# Changing a minibinder against an Aquificaceae cupin

The target is a cupin type-2 domain-containing protein from Aquificaceae.

Target sequence: MKVNLLKVPFDESRTRHTLAYDSKEARLVVFSMPPGSEVPPHTSPSRVLLYCAKGSGEFLKGKDWIAVEEGDVVACEPLEPHGMKASTPMIVVATIAPAP

Starting minibinder: GAAAFPFLSEEQMEEFMREMEDFDGDSDFSEMFDRIKSFVRRKIGKSPEEVKRIARALFGAFIEELLARRRRRR

Computed backbone of the complex, before any changes:
């Protein structure tokens, strides 16, 4: 299956999240974030990798908000807090393994 | 699954889902998180740090639940 991550729904007023791929071994979730929006800190029992596919902002890893730009990946351990803040229009791909 | 809503008894899970029933995939994530944090404080009653940790876990689980619902409601 092919998914174009730049063609997911985008709402200029709020963050959207879209299930782009789902299997037992891995799940891809795409967050389409308008500038100034946030996905608050949260945890998962799975490993989560956050990839900034477009734009810039910050990713949370544990207690540290890390500045990110297009091309950056931040890997979080199981149960490690993660989250996102968009400075520009930002597309984030969350890889979740295994799927929860 | 076992990780769907950690730290909740079956009764607490039912209460949680009732309090969150007005949220869907188009809802504001910060508003969801604030509601979840309030729920944890009122119903589970732990230290501020435990409330934060539990709320973060429940929010993660709830985001995944919204994706599951969206798949089913086509």
């Amino acid at each position: 299956m092919k998914v174009n991550l730049l063609k997911v729904p985008f709402d200029e007023s709020r963050t959207r999240h879209t299930l782009a791929y789902d299997s037992k071994e891995a799940r891809l979730v795409v967050f389409s974030m308008p500038p100034g929006s946030e996905v608050p800190p949260h945890t998962s029992p799975s490993r989560v990798l956050l990839y900034c596919a477009k734009g810039s902002g910050e990713f949370l890893k544990g207690k540290d908000w890390i500045a990110v730009e297009e091309g950056d990946v931040v890997a979080c351990e199981p149960l490690e807090p993660h989250g996102m803040k968009a400075s520009t229009p930002m597309i984030v791909v969350a890889t979740i393994a295994p799927a929860p | 699954g076992a990780a769907a809503f950690p730290f909740l008894s079956e009764e607490q899970m039912e209460e949680f889902m009732r309090e969150m029933e007005d949220f869907d995939g188009d809802s504001d994530f910060s508003e969801m998180f604030d509601r979840i944090k309030s729920f944890v404080r009122r119903k589970i009653g732990k230290s501020p740090e435990e409330v934060k940790r539990i709320a973060r876990a429940l929010f993660g689980a709830f985001i995944e639940e919204l994706l599951a619902r969206r798949r089913r409601r086509r």

All structures and binding outcomes here are computed predictions, not assay results.

## A57M and L66N

Both changes are in the binder's third helix, where Ala57 hydrogen-bonds through its backbone to target Thr43 and Leu66 rests against target His17. Compared with the starting design, this mutant shows a large loss of predicted affinity. Met57 only grazes Thr43, and Asn66 has no lasting target contact. Crowding at 57 or lost hydrophobic contact at 66 could be responsible.

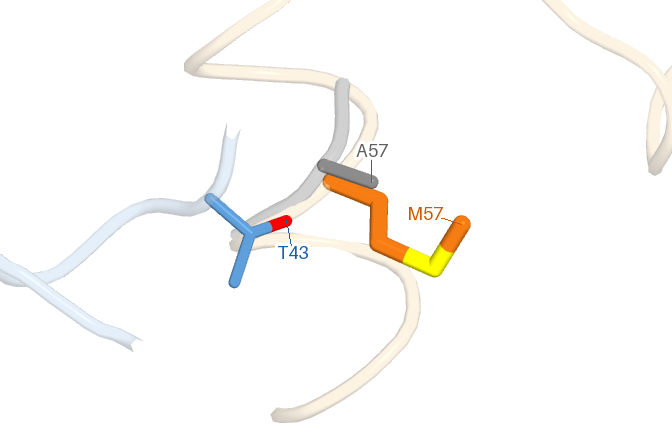
A57M beside target Thr43, with the old side chain gray, the new one orange and target residues blue. Throughout, dashed lines are the polar contacts of just the one model drawn; some don't hold up in repeat predictions, and the text doesn't count them.

## F59I and I63L

Binder Phe59 lies against target Pro40 and His42, while Ile63 touches that histidine and makes a backbone hydrogen bond to target His17. Basically, these changes leave predicted binding as it was, and neither is kept. Ile59 loses Pro40, but Leu63 keeps its predecessor's contacts and also leans on His17. Both positions stay hydrophobic, which may explain the tolerance.

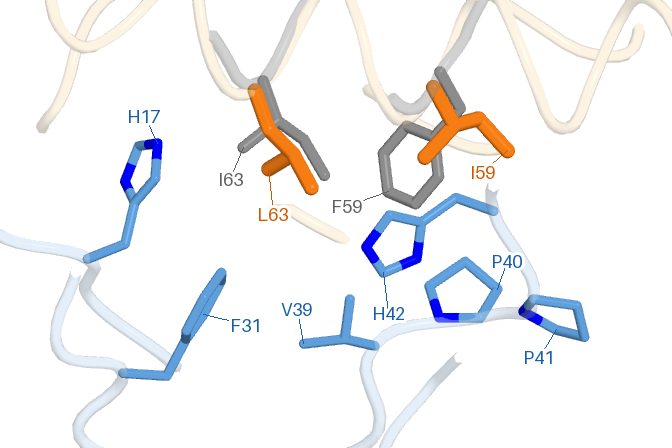
F59I and I63L with target His17, Phe31 and Val39 through His42.

## F29L and R71N

Phe29, in the binder's second helix, sits against target His17, Phe31 and Val39. Binder Arg71 touches target Leu19 and forms a salt bridge with target Asp22. Against the best design so far, the prediction is worse. Leu29 touches the target at Thr15 and Val39 but misses both aromatic residues, while Asn71 hydrogen-bonds to Asp22. The lost ring packing is a plausible cause.

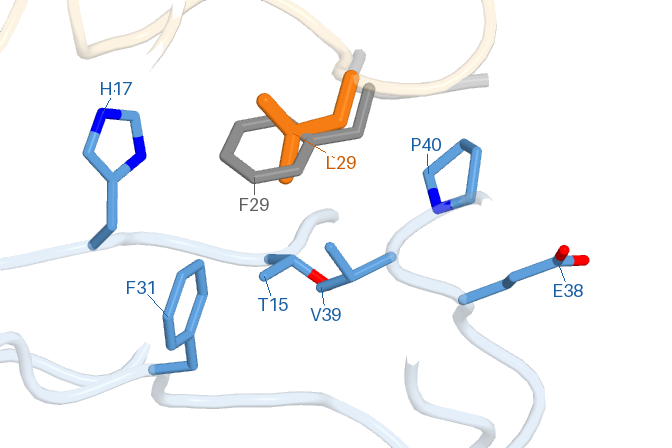
F29L with target Thr15, His17, Phe31 and Val39.

## G25F and R71H

Gly25, in a binder loop, brushes target Arg16 and His17, and Arg71 pairs with target Asp22. Relative to the best design so far, this mutant loses predicted affinity. Phe25 hardly reaches the target, and His71 retains only target Leu19. The salt bridge is gone, but the cost could instead come from losing glycine's backbone freedom.

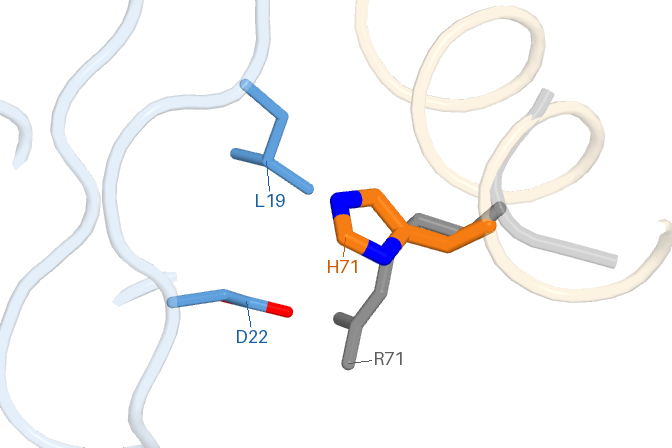
R71H with target Leu19 and Asp22.

## A3I and F29H

Binder Ala3 has no lasting contact with the target, whereas Phe29 meets target His17, Phe31 and Val39. The effect is to cut predicted binding sharply. Ile3 also stays off the interface, and His29 touches only target Thr15 and Val39. The smaller, more polar ring is the likelier culprit, though an indirect effect of Ile3 remains possible.

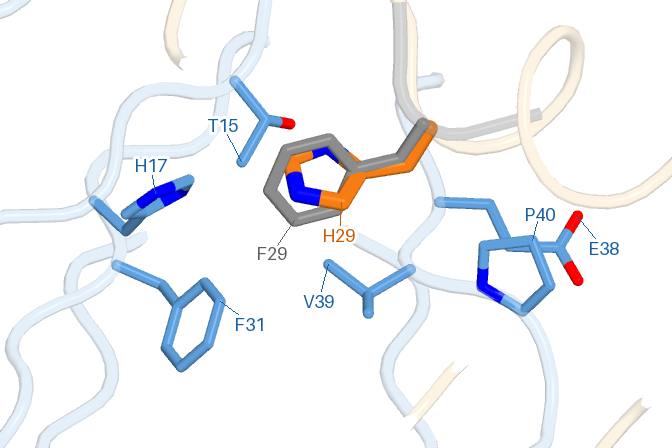
F29H with target Thr15, His17, Phe31 and Val39.

## F29H and E64L

Alongside the change to Phe29 on its aromatic patch, this mutant replaces binder Glu64, which forms a salt bridge with target Arg27 and touches target Pro100. Predicted binding comes out far worse than for the best design so far. The complex cannot be modelled reliably, so no new contacts can be assigned. Removing both the phenyl ring and a polar partner for Arg27 may be too much.

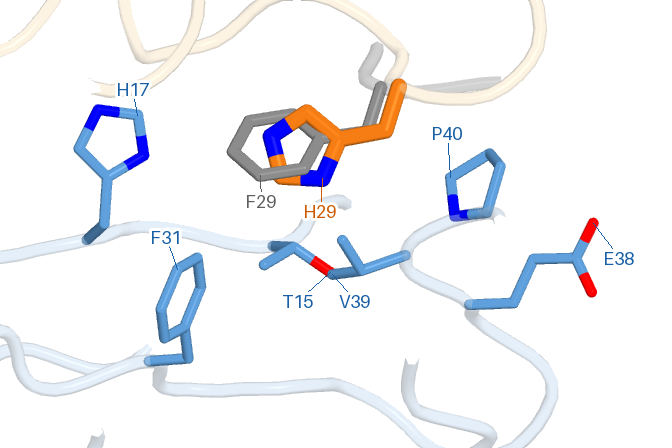
F29H with target His17, Phe31 and Val39.

## D26N and E64Q

Two binder acids become amides. Asp26, in a loop, has a backbone hydrogen bond to target Arg14 and a salt bridge to target Arg16, while Glu64 pairs with target Arg27. Compared with the best design so far, the mutant gains predicted affinity, and both changes carry forward.

Asn26 keeps the Arg14 bond, Gln64 hydrogen-bonds to Arg27 and still touches target Pro100, and binder Ile63 now reaches target Phe31. Amides cost less to pull out of water than carboxylates, which might outweigh the lost salt bridges. Neither change can claim the credit alone.

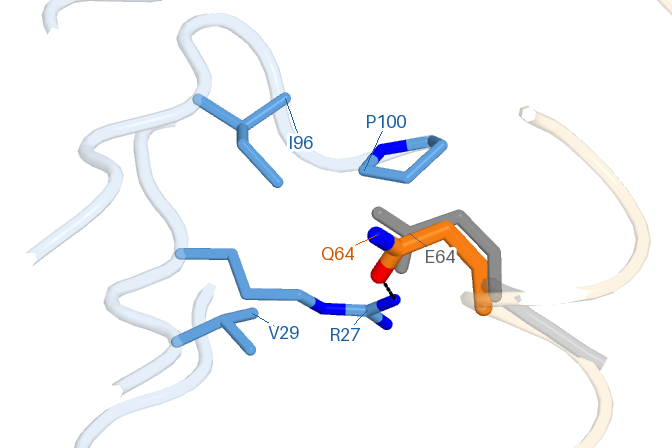
E64Q with target Arg27, Val29, Ile96 and Pro100.

## F29L and L66R

Binder Phe29 and Leu66 both lean on target His17, with Phe29 also covering target Phe31 and Val39. What these changes do is reduce predicted binding. Leu29 again misses the aromatic residues, Arg66 finds no stable partner, and binder Ile63 loses its hold on target His17, Phe31 and His42. The hydrophobic center of the interface seems to loosen as a unit.

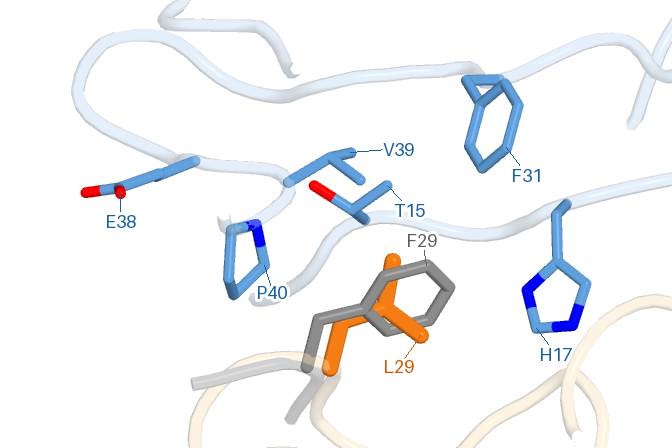
F29L with target Thr15, His17, Phe31 and Val39.

## L67I and R70Q

Binder Leu67 covers target His17, Thr18, Leu19 and Val29, and Arg70 hydrogen-bonds to the backbone of that histidine. Next to the best design so far, the prediction is about equivalent, so neither change stays. Ile67 trades Thr18 for target Arg27, and Gln70 bonds to His17 and the Leu19 backbone. Binder Ile63 and Leu66 lose their His17 contacts, however, so gains and losses may cancel.

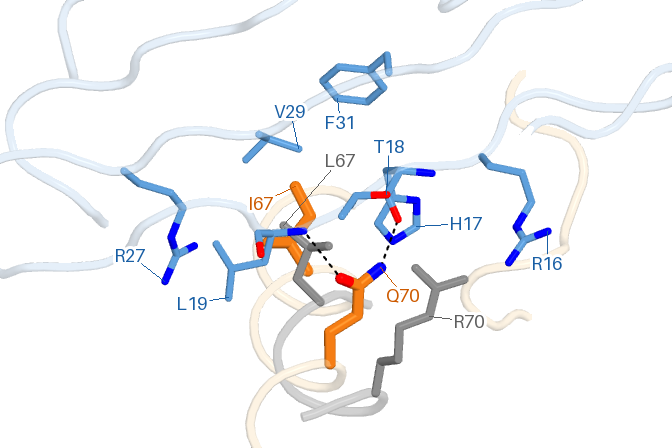
L67I and R70Q with target Arg16 through Leu19, Arg27 and Val29.

## F29N and R71Y

This mutant replaces binder Phe29, seated on target His17, Phe31 and Val39, and Arg71, which meets target Leu19 and Asp22. It shows a steep drop in predicted affinity from the best design so far. Tyr71 touches Leu19 and bonds to its backbone, but Asn29 only skims the surface, and binder Ile63 again loses its contacts. A small amide probably cannot fill the ring's place.

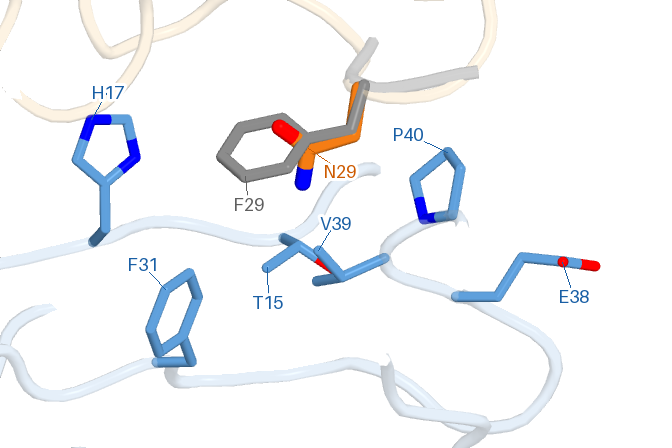
F29N with target Thr15, His17, Phe31 and Glu38 through Pro40.

## N26D and F29Y

Binder Asn26, whose backbone bonds to target Arg14, returns to aspartate, and Phe29 gains a hydroxyl at its site on target His17, Phe31 and Val39. Together they weaken predicted binding. Yet Asp26 recovers the salt bridge to target Arg16, and Tyr29 keeps the ring contacts while hydrogen-bonding to His17. Binder Leu67 does lose target Thr18, but the contacts offer no clear explanation.

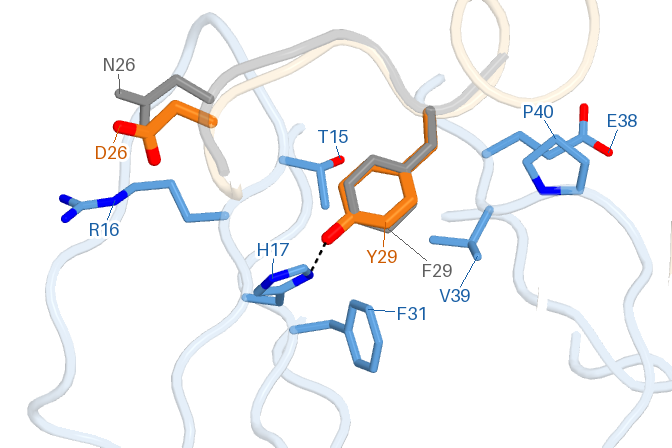
N26D and F29Y with target Arg16, His17, Phe31 and Val39.

## R70K and R71L

Binder Arg70 bonds to the target's His17 backbone, and Arg71 engages target Leu19 and Asp22. Measured against the best design so far, predicted binding is much the same, and the changes are dropped. Lys70 has no lasting contact, and Leu71 keeps only Leu19. Both polar links therefore look dispensable, which suggests that partner changes drove the earlier losses involving position 71.

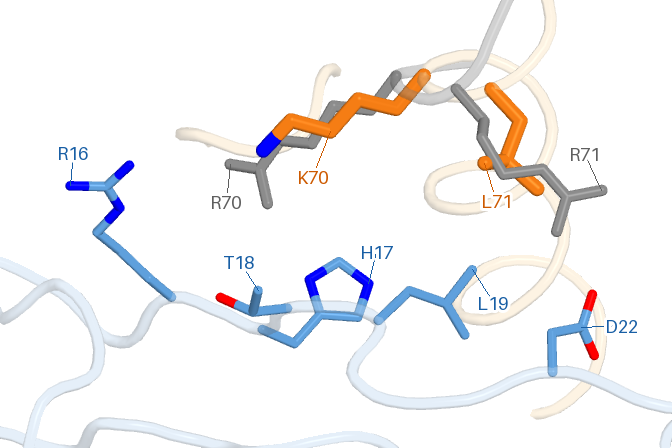
R70K and R71L with target Arg16 through Leu19 and Asp22.

## F33S and A68D

Phe33, in the binder's second helix, touches target Pro40, while Ala68 in the third has no regular target contact. This mutant shows a gain in predicted affinity and becomes the best design so far, with both changes kept.

Ser33 still touches Pro40, so that contact apparently needs no large ring. Asp68 adds a salt bridge to target Arg27, giving it an acidic partner alongside binder Gln64. That is an appealing explanation, but the serine may contribute too.

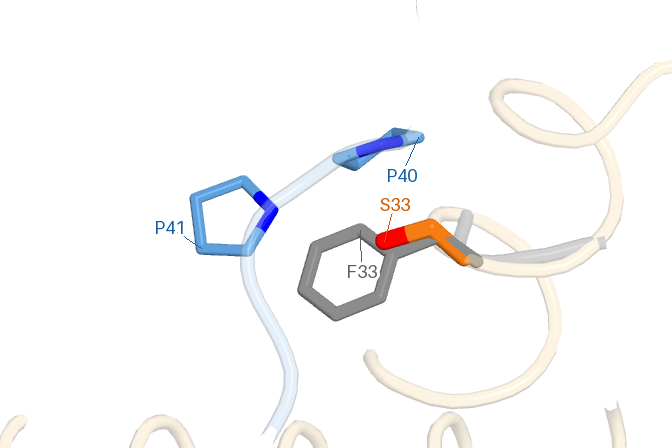
F33S with target Pro40 and Pro41.

## S30V and R71A

Binder Ser30 grazes target Glu38 and Pro40. Arg71 still meets target Leu19 and Asp22, but also lies near the positive charge of target Arg27. In effect, predicted binding stays where it was, and neither change is kept. Val30 settles against Pro40, while Ala71 scarcely reaches Leu19. Added packing and relief from repulsion may offset the lost contacts, or these positions may simply matter little.

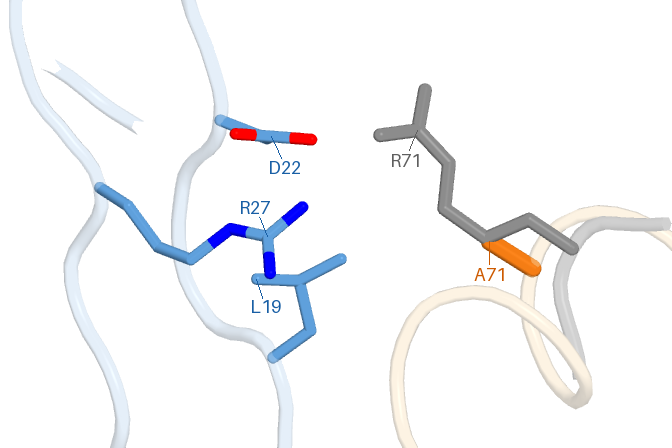
R71A with target Leu19, Asp22 and Arg27.

## R56Q and R70Q

Binder Arg56 lies along target Pro41 and His42, with a backbone-to-backbone hydrogen bond to target Thr43. Arg70 by now only brushes target His17 and Thr18. The prediction is level with the best design so far, which stands. Gln56 preserves the arginine's contacts, suggesting the charge is unnecessary. Gln70 bonds to the target backbone at His17 and Leu19, again without a net benefit.

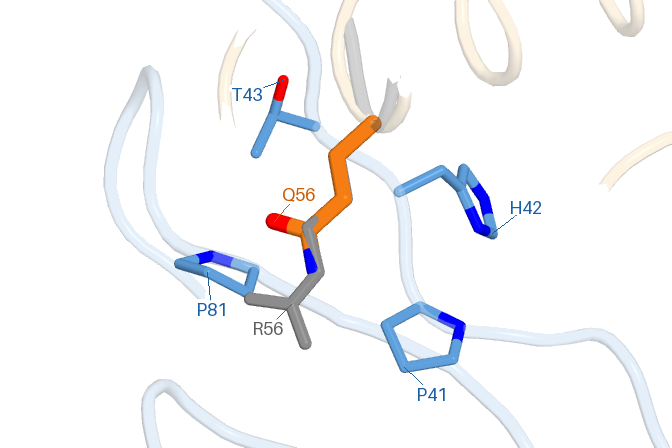
R56Q with target Pro41, His42, Thr43 and Pro81.

## F59Q and L66R

Binder Phe59 covers target Pro40 and His42, and Leu66 rests on target His17. Relative to the best design so far, this mutant has lower predicted affinity. Gln59 stays on His42 and bonds to the Pro40 backbone, while Arg66 again goes without a partner. Since isoleucine was tolerated at 59, the likely problem is lost hydrophobic character at one or both positions.

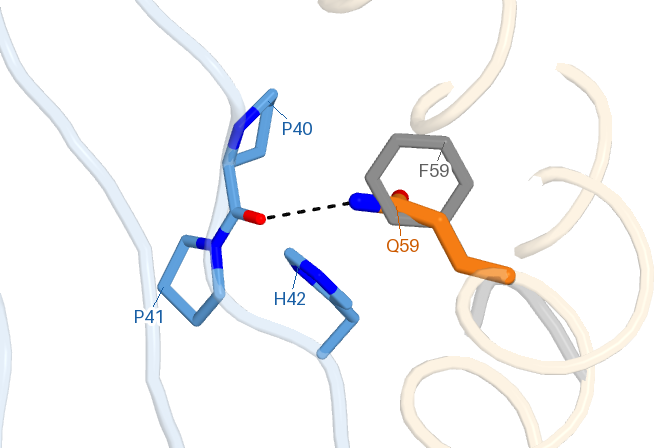
F59Q with target Pro40, Pro41 and His42.

## G60S and Q64E

Binder Gly60 lightly contacts target His42 and Thr43, while Gln64 bonds to target Arg27 and touches target Pro100. These changes reduce predicted binding drastically, and no trustworthy placement of the binder emerges. Glu64 was compatible with the starting interface, so serine may be crowding a tight spot. The restored acid might also be repelled by binder Asp68, one helical turn away.

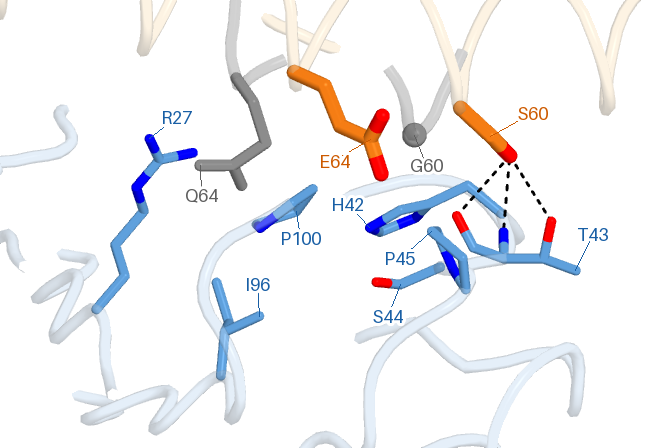
G60S and Q64E with target Arg27, His42, Thr43 and Pro100.

## R56N and Q64W

Binder Arg56 runs along target Pro41, His42 and Thr43, and Gln64 meets target Arg27 and Pro100. Versus the best design so far, the prediction is far worse. Asn56 keeps the backbone bond but loses Pro41. Trp64 packs against target Val29, Ile96 and Pro100 but gives up the Arg27 bond. That lost polar partner could be the cause, as could asparagine's shorter reach and poor helix preference.

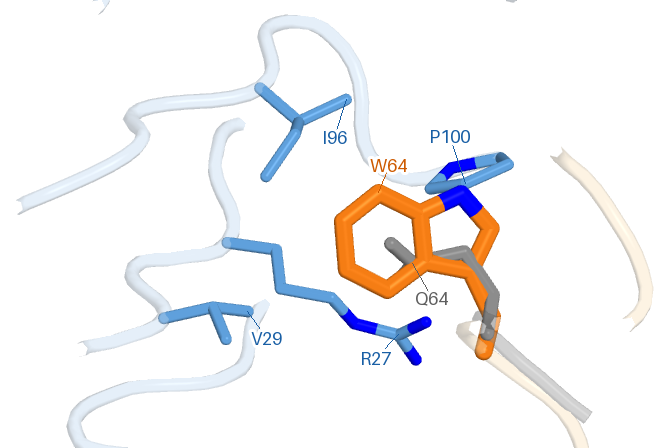
Q64W with target Arg27, Val29, Ile96 and Pro100.

## The best design overall

The best design carries D26N, F33S, E64Q and A68D. It is predicted to bind far better than the starting design, with a confidently modelled interface.

Final sequence: GAAAFPFLSEEQMEEFMREMEDFDGNSDFSEMSDRIKSFVRRKIGKSPEEVKRIARALFGAFIQELLDRRRRRR

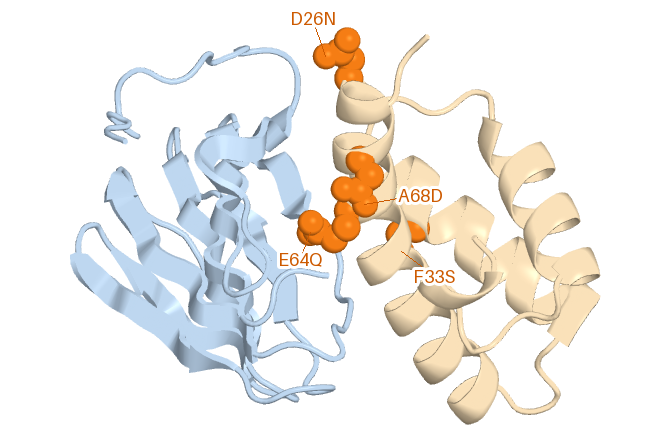
The final complex, with the target pale blue, the binder pale orange and the changed side chains as orange spheres.

## What this target wants from a binder

The predictions favor hydrophobic coverage around target His17, Phe31, Val39 and His42. Binder Phe29 looks central, since every mutant replacing it fares worse, even with tyrosine. The same holds for polar replacements of Leu66. Positions 59, 63 and 67 tolerate conservative hydrophobic swaps. Because the changes come in pairs, all these preferences are inferences.

Near target Arg27, the favored arrangement is glutamine at binder position 64 and aspartate at 68, in a design that also has Asn26 and Ser33. Where the binder's third helix meets target Thr43, the predictions favor keeping Ala57 and Gly60 small and preserving the backbone bonds from 56 and 57. Arginine or glutamine serves at 56, while 70 and 71 appear more forgiving.

The changes to avoid, on these predictions, are polar substitutions in the hydrophobic center, leucine or tryptophan at 64, and probably bulk at Gly25. An extra hydrogen bond or salt bridge is no guarantee of better predicted binding.